The binder, a nanobody, covers a patch of the alphaproteobacterial protein YffB made of one helix, the loops on either side and the beginning of a strand. The helix presents a tryptophan, the preceding loop a lysine and the following loop a glutamate.

Target sequence: MVTLYGIKNCDTMKKAWSWLDAHEISYTFHDYRVSGIDKPKLEAWCRELGWEKVLNKGSTTFRELPEADRQGLDEKKAIALMLAQPTMIKRPVLDLGDRRILAFKPDVYAAAFSRAR

Starting binder: EVQLVESGGGLVQAGGSLRLFCAASGFTDDDGLMAWLRQAPGKRREWVATINYFGTPFYADSVKDRFTISRDNAKNTVSLQMNSLKPEDTAIYFCARKEERKSARLPESYDYWGQGTQVTVSS

A model of the two together, with the target as the first chain:
């Protein structure tokens, strides 16, 4: 089962979403703003990928945090921040079941589904 | 209660144009794939065009460059501009929506259907 995680109003989401549709990939969409994310799943992502890659420090939500909240980051603090405000989670996240792909590049997506065939 | 209602069908001469409209109501979210499919007499339903939430269109080869699908998410409408119509385009045209993102080309993958609107192209 393939799940695309993210938000609707994002250019990178448009690119990923449209690529999956154009290549007729079967997937579901999980909207962070509607459904949030459960803690065990986020913990597993951070274990797999590293919390530094999962946390989107470039997001407006992160940059607008008080300085104290942005200091002293570790895995536990990053997870707490992302659970509280899921818009700080990197987007898109493509969940292939056995692994996750962060961000969108057409060649990375193409390679992922070429091997799954 | 979910509904899809088509309009805009009719009789047109070969080479002419028609614009079909589909109004969607009762859906809890706006991110489903919307499509037009058609069924000619005695034939299976065939996929014509699909459009995703972002407005990215996909077309069957038989209608590519002649038909344009578009959607207005604020009004929950989808339209199909059909140009350079041919007698083989004669069919009942159905608006359809799918919740799961599976192959857009398979009619059986669509979860919701309108009643259809007749398009007849005379030679």
């Amino acid at each position: 089962m393939v799940t695309l995680y993210g938000i609707k109003n994002c250019d990178t989401m448009k690119k990923a979403w449209s690529w999956l549709d154009a290549h007729e990939i079967s997937y579901t969409f999980h909207d962070y703003r509607v459904s949030g994310i459960d803690k065990p799943k986020l913990e597993a992502w951070c274990r797999e990928l590293g919390w530094e890659k999962v946390l989107n420090k470039g997001s407006t939500t992160f940059r607008e945090l008080p300085e104290a909240d942005r200091q002293g980051l570790d895995e536990k603090k990053a997870i707490a921040l992302m659970l509280a405000q899921p818009t700080m989670i990197k987007r898109p996240v493509l969940d292939l079941g056995d692994r996750r792909i962060l961000a969108f590049k057409p060649d990375v997506y193409a390679a992922a589904f070429s091997r799954a065939r | 209660e979910v509904q899809l209602v088509e309009s805009g069908g009719g009789l047109v001469q070969a080479g002419g144009s028609l614009r079909l409209f589909c109004a969607a109501s009762g859906f809890t979210d706006d991110d489903g794939l919307m499509a037009w499919l058609r069924q000619a007499p005695g034939k299976r339903r065939e996929w014509v065009a699909t459009i995703n939430y972002f407005g990215t269109p996909f077309y069957a080869d038989s209608v590519k460059d002649r038909f344009t699908i578009s959607r207005d998410n604020a009004k929950n409408t989808v339209s199909l501009q059909m140009n350079s119509l041919k007698p083989e385009d004669t069919a009942i045209y159905f608006c359809a929506r799918k919740e799961e993102r599976k192959s857009a080309r398979l009619p059986e993958s669509y979860d919701y259907w309108g009643q259809g609107t007749q398009v007849t192209v005379s030679s």

Numbering is sequential along each chain, with no antibody scheme. Every residue named here below 30 is the target's, and the rest are the binder's. All structures and changes in binding are computed predictions, with no laboratory measurement behind them.

Initially, the binder's CDR1 loop forms salt bridges to Lys8, CDR2 lies against the helix, and CDR3 reaches Trp17 and the loop from Glu24 to Tyr27. Each mutant is built on, and compared with, the incumbent, the best design so far.

## Mutant 1

Q: How does the replacement Y53H in CDR2 fare?

A: It ranks worse. Tyr53 rests against the target's Lys8 and Trp17, and the smaller histidine ring may cover them less well. The mutant cannot be placed reliably, so its own contacts are unknown.

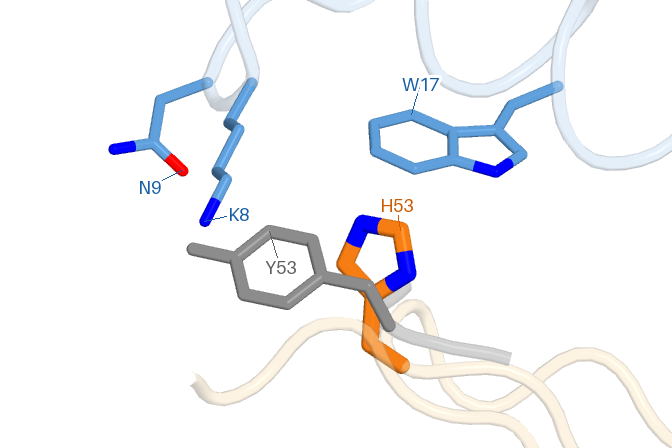
Y53H, with the old side chain in gray, the new one in orange and target Lys8, Asn9 and Trp17 in blue. Dashes in these pictures mark polar contacts in a single prediction; only those that persist from model to model count as bonds in the text.

## Mutant 2

Q: What does R101G do in CDR3?

A: It is expected to reduce affinity. Arg101 lies against target Trp17 and Tyr27, with hydrogen bonds involving backbone at Ser26 and Tyr27. Glycine gives up the side chain in this setting, but without a dependable model of the complex the cause stays uncertain.

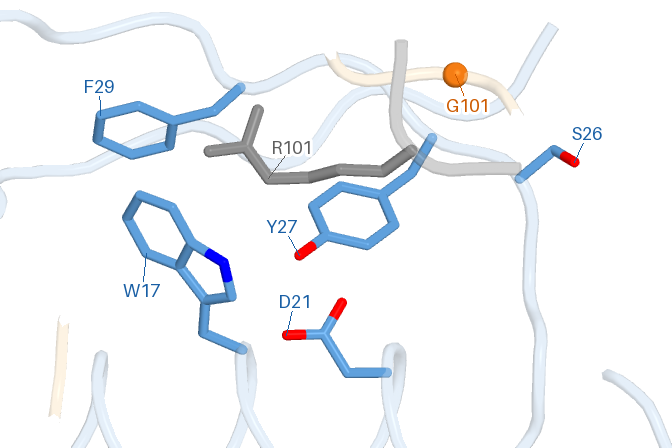
R101G beside target Trp17, Ser26 and Tyr27.

## Mutant 3

Q: Where does A104L, also in CDR3, rank?

A: It ranks better and becomes the incumbent. Alanine only grazes target Glu24, whereas leucine packs against both Asp21 and Glu24, so its longer reach probably helps. Nearby, the binder's Lys102 gains contact with Ser26, while Ser103 loses its hydrogen bond to Glu24.

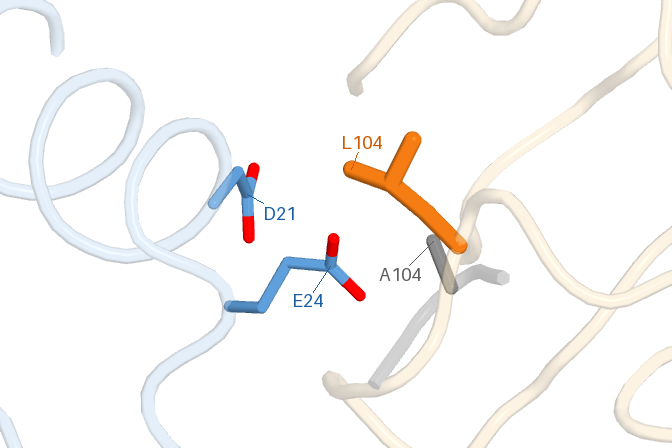
A104L with target Asp21 and Glu24.

## Mutant 4

Q: F54R exchanges a CDR2 ring for a positive charge. What follows?

A: A large reduction in affinity is expected. Phe54 sits among target Lys8, Met13, Lys14 and Trp17. No trustworthy arrangement emerges for arginine, whose charge is plausibly unwelcome on a hydrophobic patch bordered by lysines.

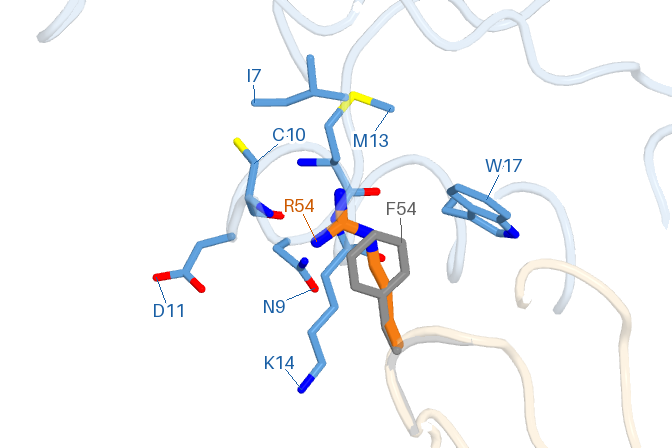
F54R laid onto the incumbent's pose, near target Met13, Lys14 and Trp17.

## Mutant 5

Q: What is the effect of K102G in CDR3?

A: The mutant ranks far better and is carried forward. Lysine leans on target Ser26, while glycine just brushes Glu24, Ile25 and Ser26. Ser103 regains its hydrogen bond to Glu24, and Leu104 leaves Asp21. These small shifts hardly explain so large a gain, though glycine's backbone freedom may let CDR3 settle more comfortably.

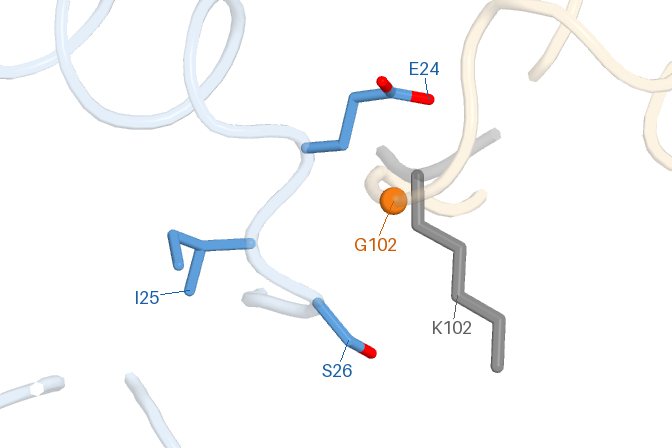
K102G alongside target Glu24, Ile25 and Ser26.

## Mutant 6

Q: R101Y puts an aromatic ring into CDR3. How does it compare?

A: It ranks far worse. Tyrosine touches target Trp17 and Tyr27 just as arginine does, so the contacts do not account for the drop. A rigid ring may be harder to accommodate here than a flexible chain.

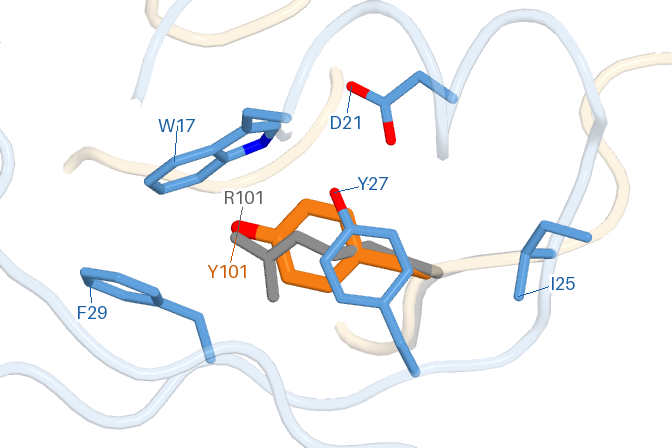
R101Y near target Trp17 and Tyr27.

## Mutant 7

Q: What is predicted for Y53K in CDR2?

A: Affinity is expected to fall sharply. Tyrosine packs against target Lys8, whereas the new lysine meets Trp17 and brings its positive charge close to Lys8. Repulsion is a likely cause, and Asp30 loses its salt bridge to that same residue. Asp31 also parts from Trp17 and Phe54 from Met13, although Arg101 gains a salt bridge to Asp21.

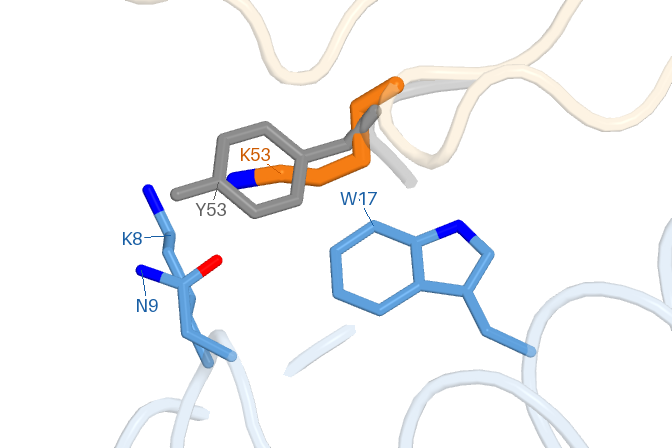
Y53K with target Lys8, Asn9 and Trp17.

## Mutant 8

Q: How do F54R in CDR2 and R101I in CDR3 fare together?

A: The pair ranks far worse. In the incumbent, Phe54 covers target Met13, Lys14 and Trp17, and Arg101 meets Trp17 and Tyr27. The mutant's placement is too uncertain to read. F54R was very costly alone in an earlier design and could be enough here, leaving isoleucine's share unknown.

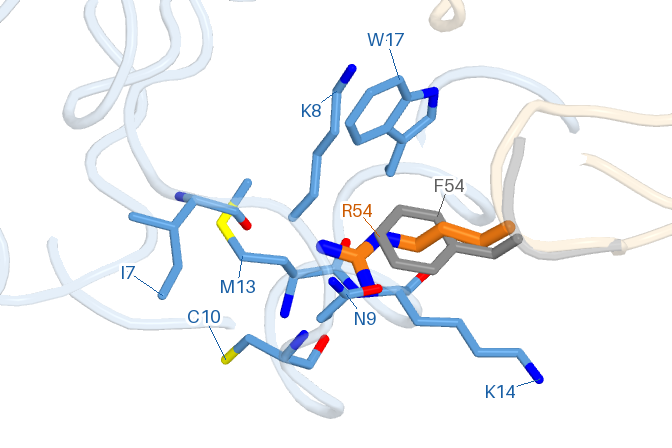
F54R from the double mutant, laid onto the incumbent's pose near target Met13, Lys14 and Trp17.

## Mutant 9

Q: What happens with N52R in CDR2?

A: This replacement is expected to reduce affinity greatly. Asn52 hydrogen-bonds to Ser18 and Asp21 on the target helix. Arginine could in principle pair with the aspartate, but may be too long for the space. No reliable structure is available to check that idea.

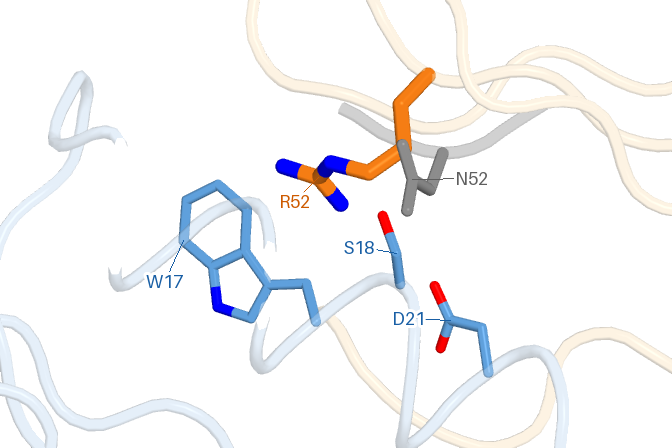
N52R beside target Trp17, Ser18 and Asp21.

## Mutant 10

Q: R101M gives CDR3 a flexible, uncharged side chain. Where does it rank?

A: Worse than the incumbent. Methionine keeps arginine's contacts with target Trp17 and Tyr27, which leaves the loss unexplained. The penalty is smaller than tyrosine's, consistent with a pliable chain fitting more easily than a ring.

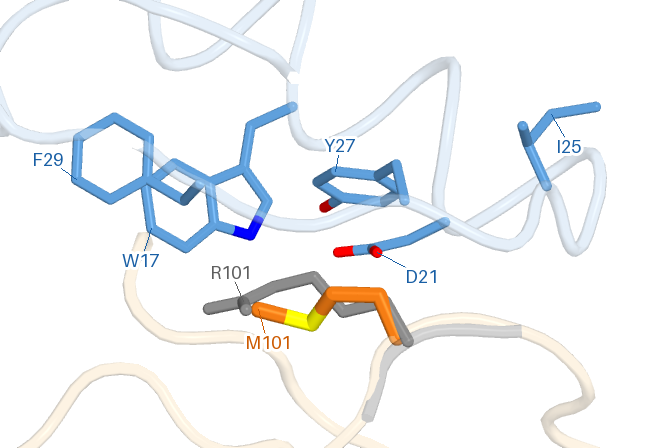
R101M with target Trp17, Asp21 and Tyr27.

## Mutant 11

Q: How does S103H in CDR3 affect the design?

A: Reduced affinity is expected. Serine's hydrogen bond to target Glu24 gives way to one involving backbone. The small hydroxyl probably suits this close approach better than a bulky imidazole.

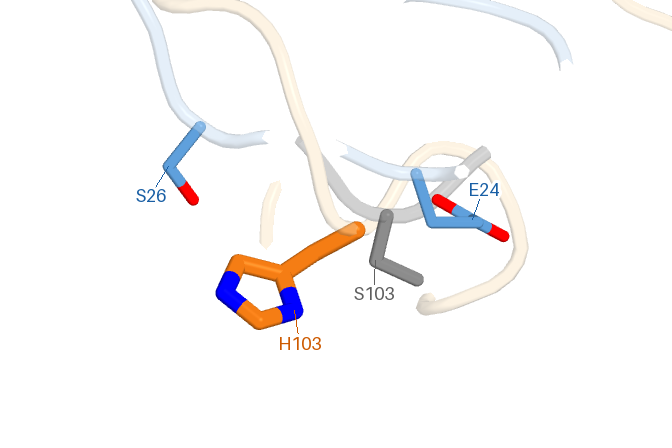
S103H near target Glu24 and Ser26.

## Mutant 12

Q: What comes of combining Y53R in CDR2 with S103R in CDR3?

A: The combination ranks worse. Arg53 keeps tyrosine's packing against target Lys8, adds Trp17 and hydrogen-bonds to the Lys8 backbone, but places like charges together. As with Y53K, Asp30 loses its salt bridge and Phe54 leaves Met13, while Arg101 pairs with Asp21. Arg103 trades serine's hydrogen bond to Glu24 for one involving backbone. Either replacement could be responsible.

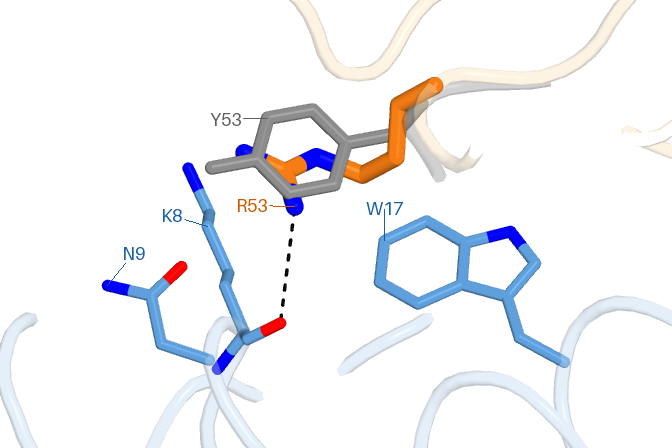
Y53R from the double mutant, with target Lys8 and Trp17.

## Mutant 13

Q: F54G removes a CDR2 side chain. What is the result?

A: It is expected to reduce affinity. Phenylalanine packs against target Met13, Lys14 and Trp17, while glycine scarcely reaches the last two. Asp31 and Arg101 also lose Trp17, and Asn52 its bond to Ser18, though Arg101 gains a backbone bond to Tyr27. The ring appears both to cover this patch and to steady neighbouring contacts.

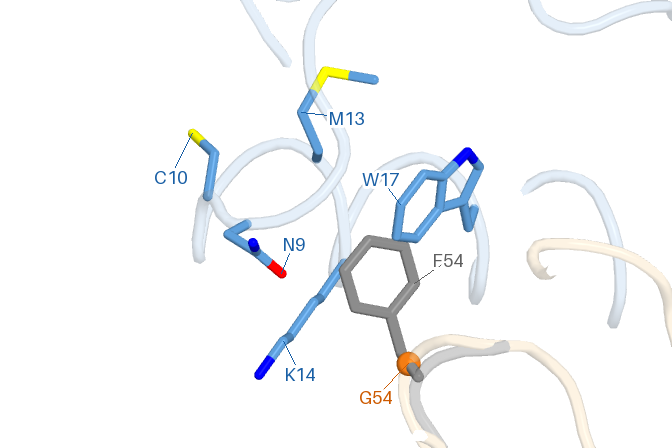
F54G beside target Met13, Lys14 and Trp17.

## Mutant 14

Q: How does L104P in CDR3 compare?

A: It ranks far worse. Leucine offers target Glu24 both packing and a backbone hydrogen bond. Proline retains only the packing, and Ser103 loses its bond to Glu24 too. Proline has no amide hydrogen and restricts the backbone, either of which could disrupt these bonds.

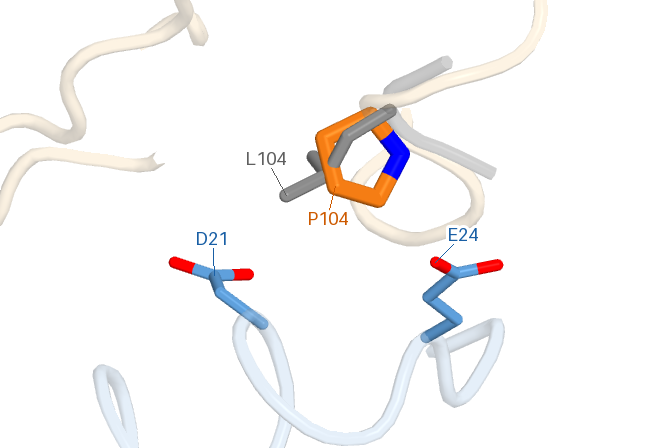
L104P with target Asp21 and Glu24.

## Mutant 15

Q: What do D31T in CDR1 and R101G in CDR3 do together?

A: They are expected to enhance affinity, and both enter the incumbent. Thr31 gives up aspartate's salt bridge to target Lys8, keeps the packing against Lys8 and Trp17, and adds Phe29. Gly101 exchanges arginine's packing against Trp17 and Tyr27 for a backbone-to-backbone hydrogen bond with Tyr27. The binder's Leu33 now reaches Asp21, suggesting a closer fit.

R101G alone ranked worse in the starting design. The difference could come from Thr31 or from the intervening CDR3 replacements, so neither member of this pair can take the credit alone.

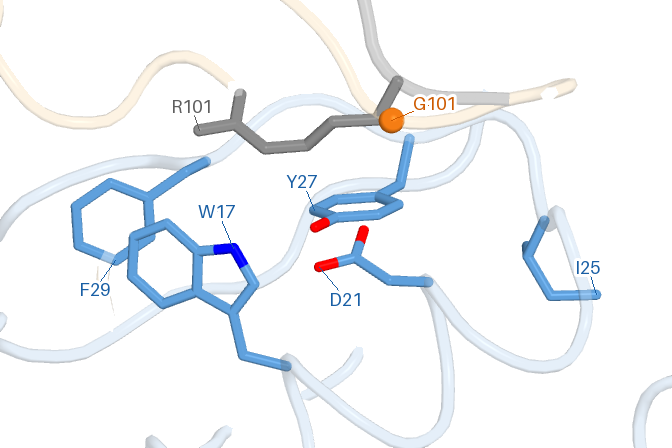
R101G from the double mutant, near target Trp17, Asp21, Tyr27 and Phe29.

## Mutant 16

Q: What does G101Y do to this CDR3?

A: Predicted affinity drops steeply. Tyrosine gains packing against target Trp17 and Tyr27, but the backbone bond to Tyr27 disappears, as does Leu33's contact with Asp21. The ring may prop the surfaces apart, which would also fit the result for R101Y.

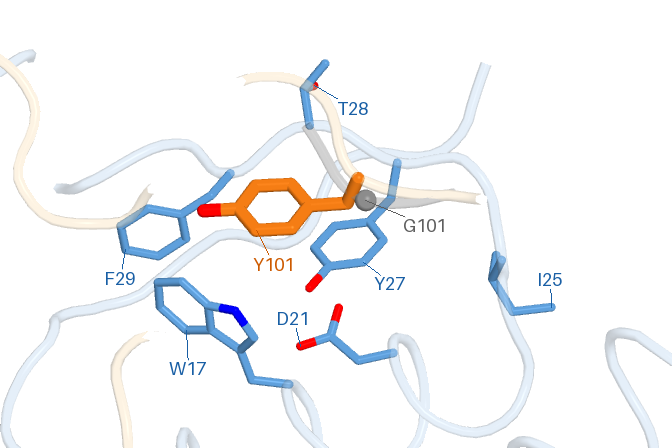
G101Y with target Trp17, Asp21 and Tyr27.

## Mutant 17

Q: F58Y adds a hydroxyl in CDR2. How does it rank?

A: About the same, and the incumbent keeps Phe58. Both rings lie against target Asp21 and Ala22. Tyrosine adds a hydrogen bond to the Ser18 backbone, which may merely repay the cost of taking its hydroxyl out of water.

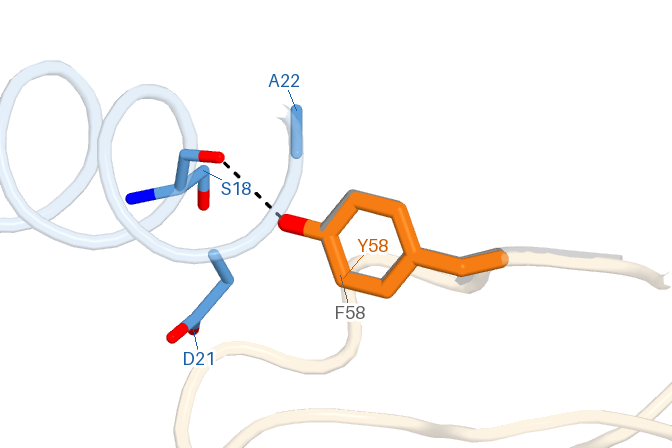
F58Y beside target Ser18, Asp21 and Ala22.

## The final design and what the target favors

The best design carries D31T, R101G, K102G and A104L. It ranks far better than the start, and its interface is predicted with confidence.

Final binder: EVQLVESGGGLVQAGGSLRLFCAASGFTDDTGLMAWLRQAPGKRREWVATINYFGTPFYADSVKDRFTISRDNAKNTVSLQMNSLKPEDTAIYFCARKEEGGSLRLPESYDYWGQGTQVTVSS

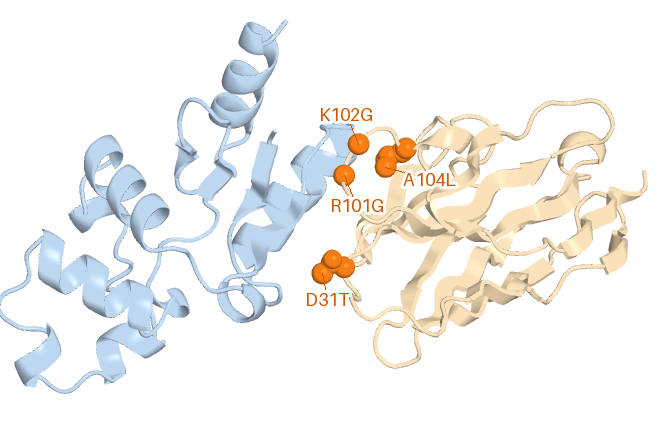
The final complex, with the target in pale blue, the binder in pale orange and side chains that differ from the start as orange spheres.

Over the target's helix and preceding loop, the predictions favor aromatic side chains: Phe54 against Met13, Lys14 and Trp17, Tyr53 against Lys8, and phenylalanine or tyrosine at 58 over Asp21 and Ala22. Short polar residues supply the hydrogen bonds, Asn52 to Ser18 and Asp21 and Thr56 to Ser18, while Asp30 pairs with Lys8. Positions 30 and 56 are never varied, so their roles rest on modelled contacts alone.

Along the following loop, the predictions favor a close backbone approach. Gly102 bonds to Ile25, and Gly101 to Tyr27, although glycine at 101 is favored only in the company of Thr31, Gly102 and Leu104. Target Glu24 is held by a small hydroxyl at 103, leucine at 104 and a salt bridge from Arg105.

The predictions argue against positive side chains at binder positions 52 to 54, losing the ring at 54, histidine at 53 or 103, tyrosine at 101 and proline at 104.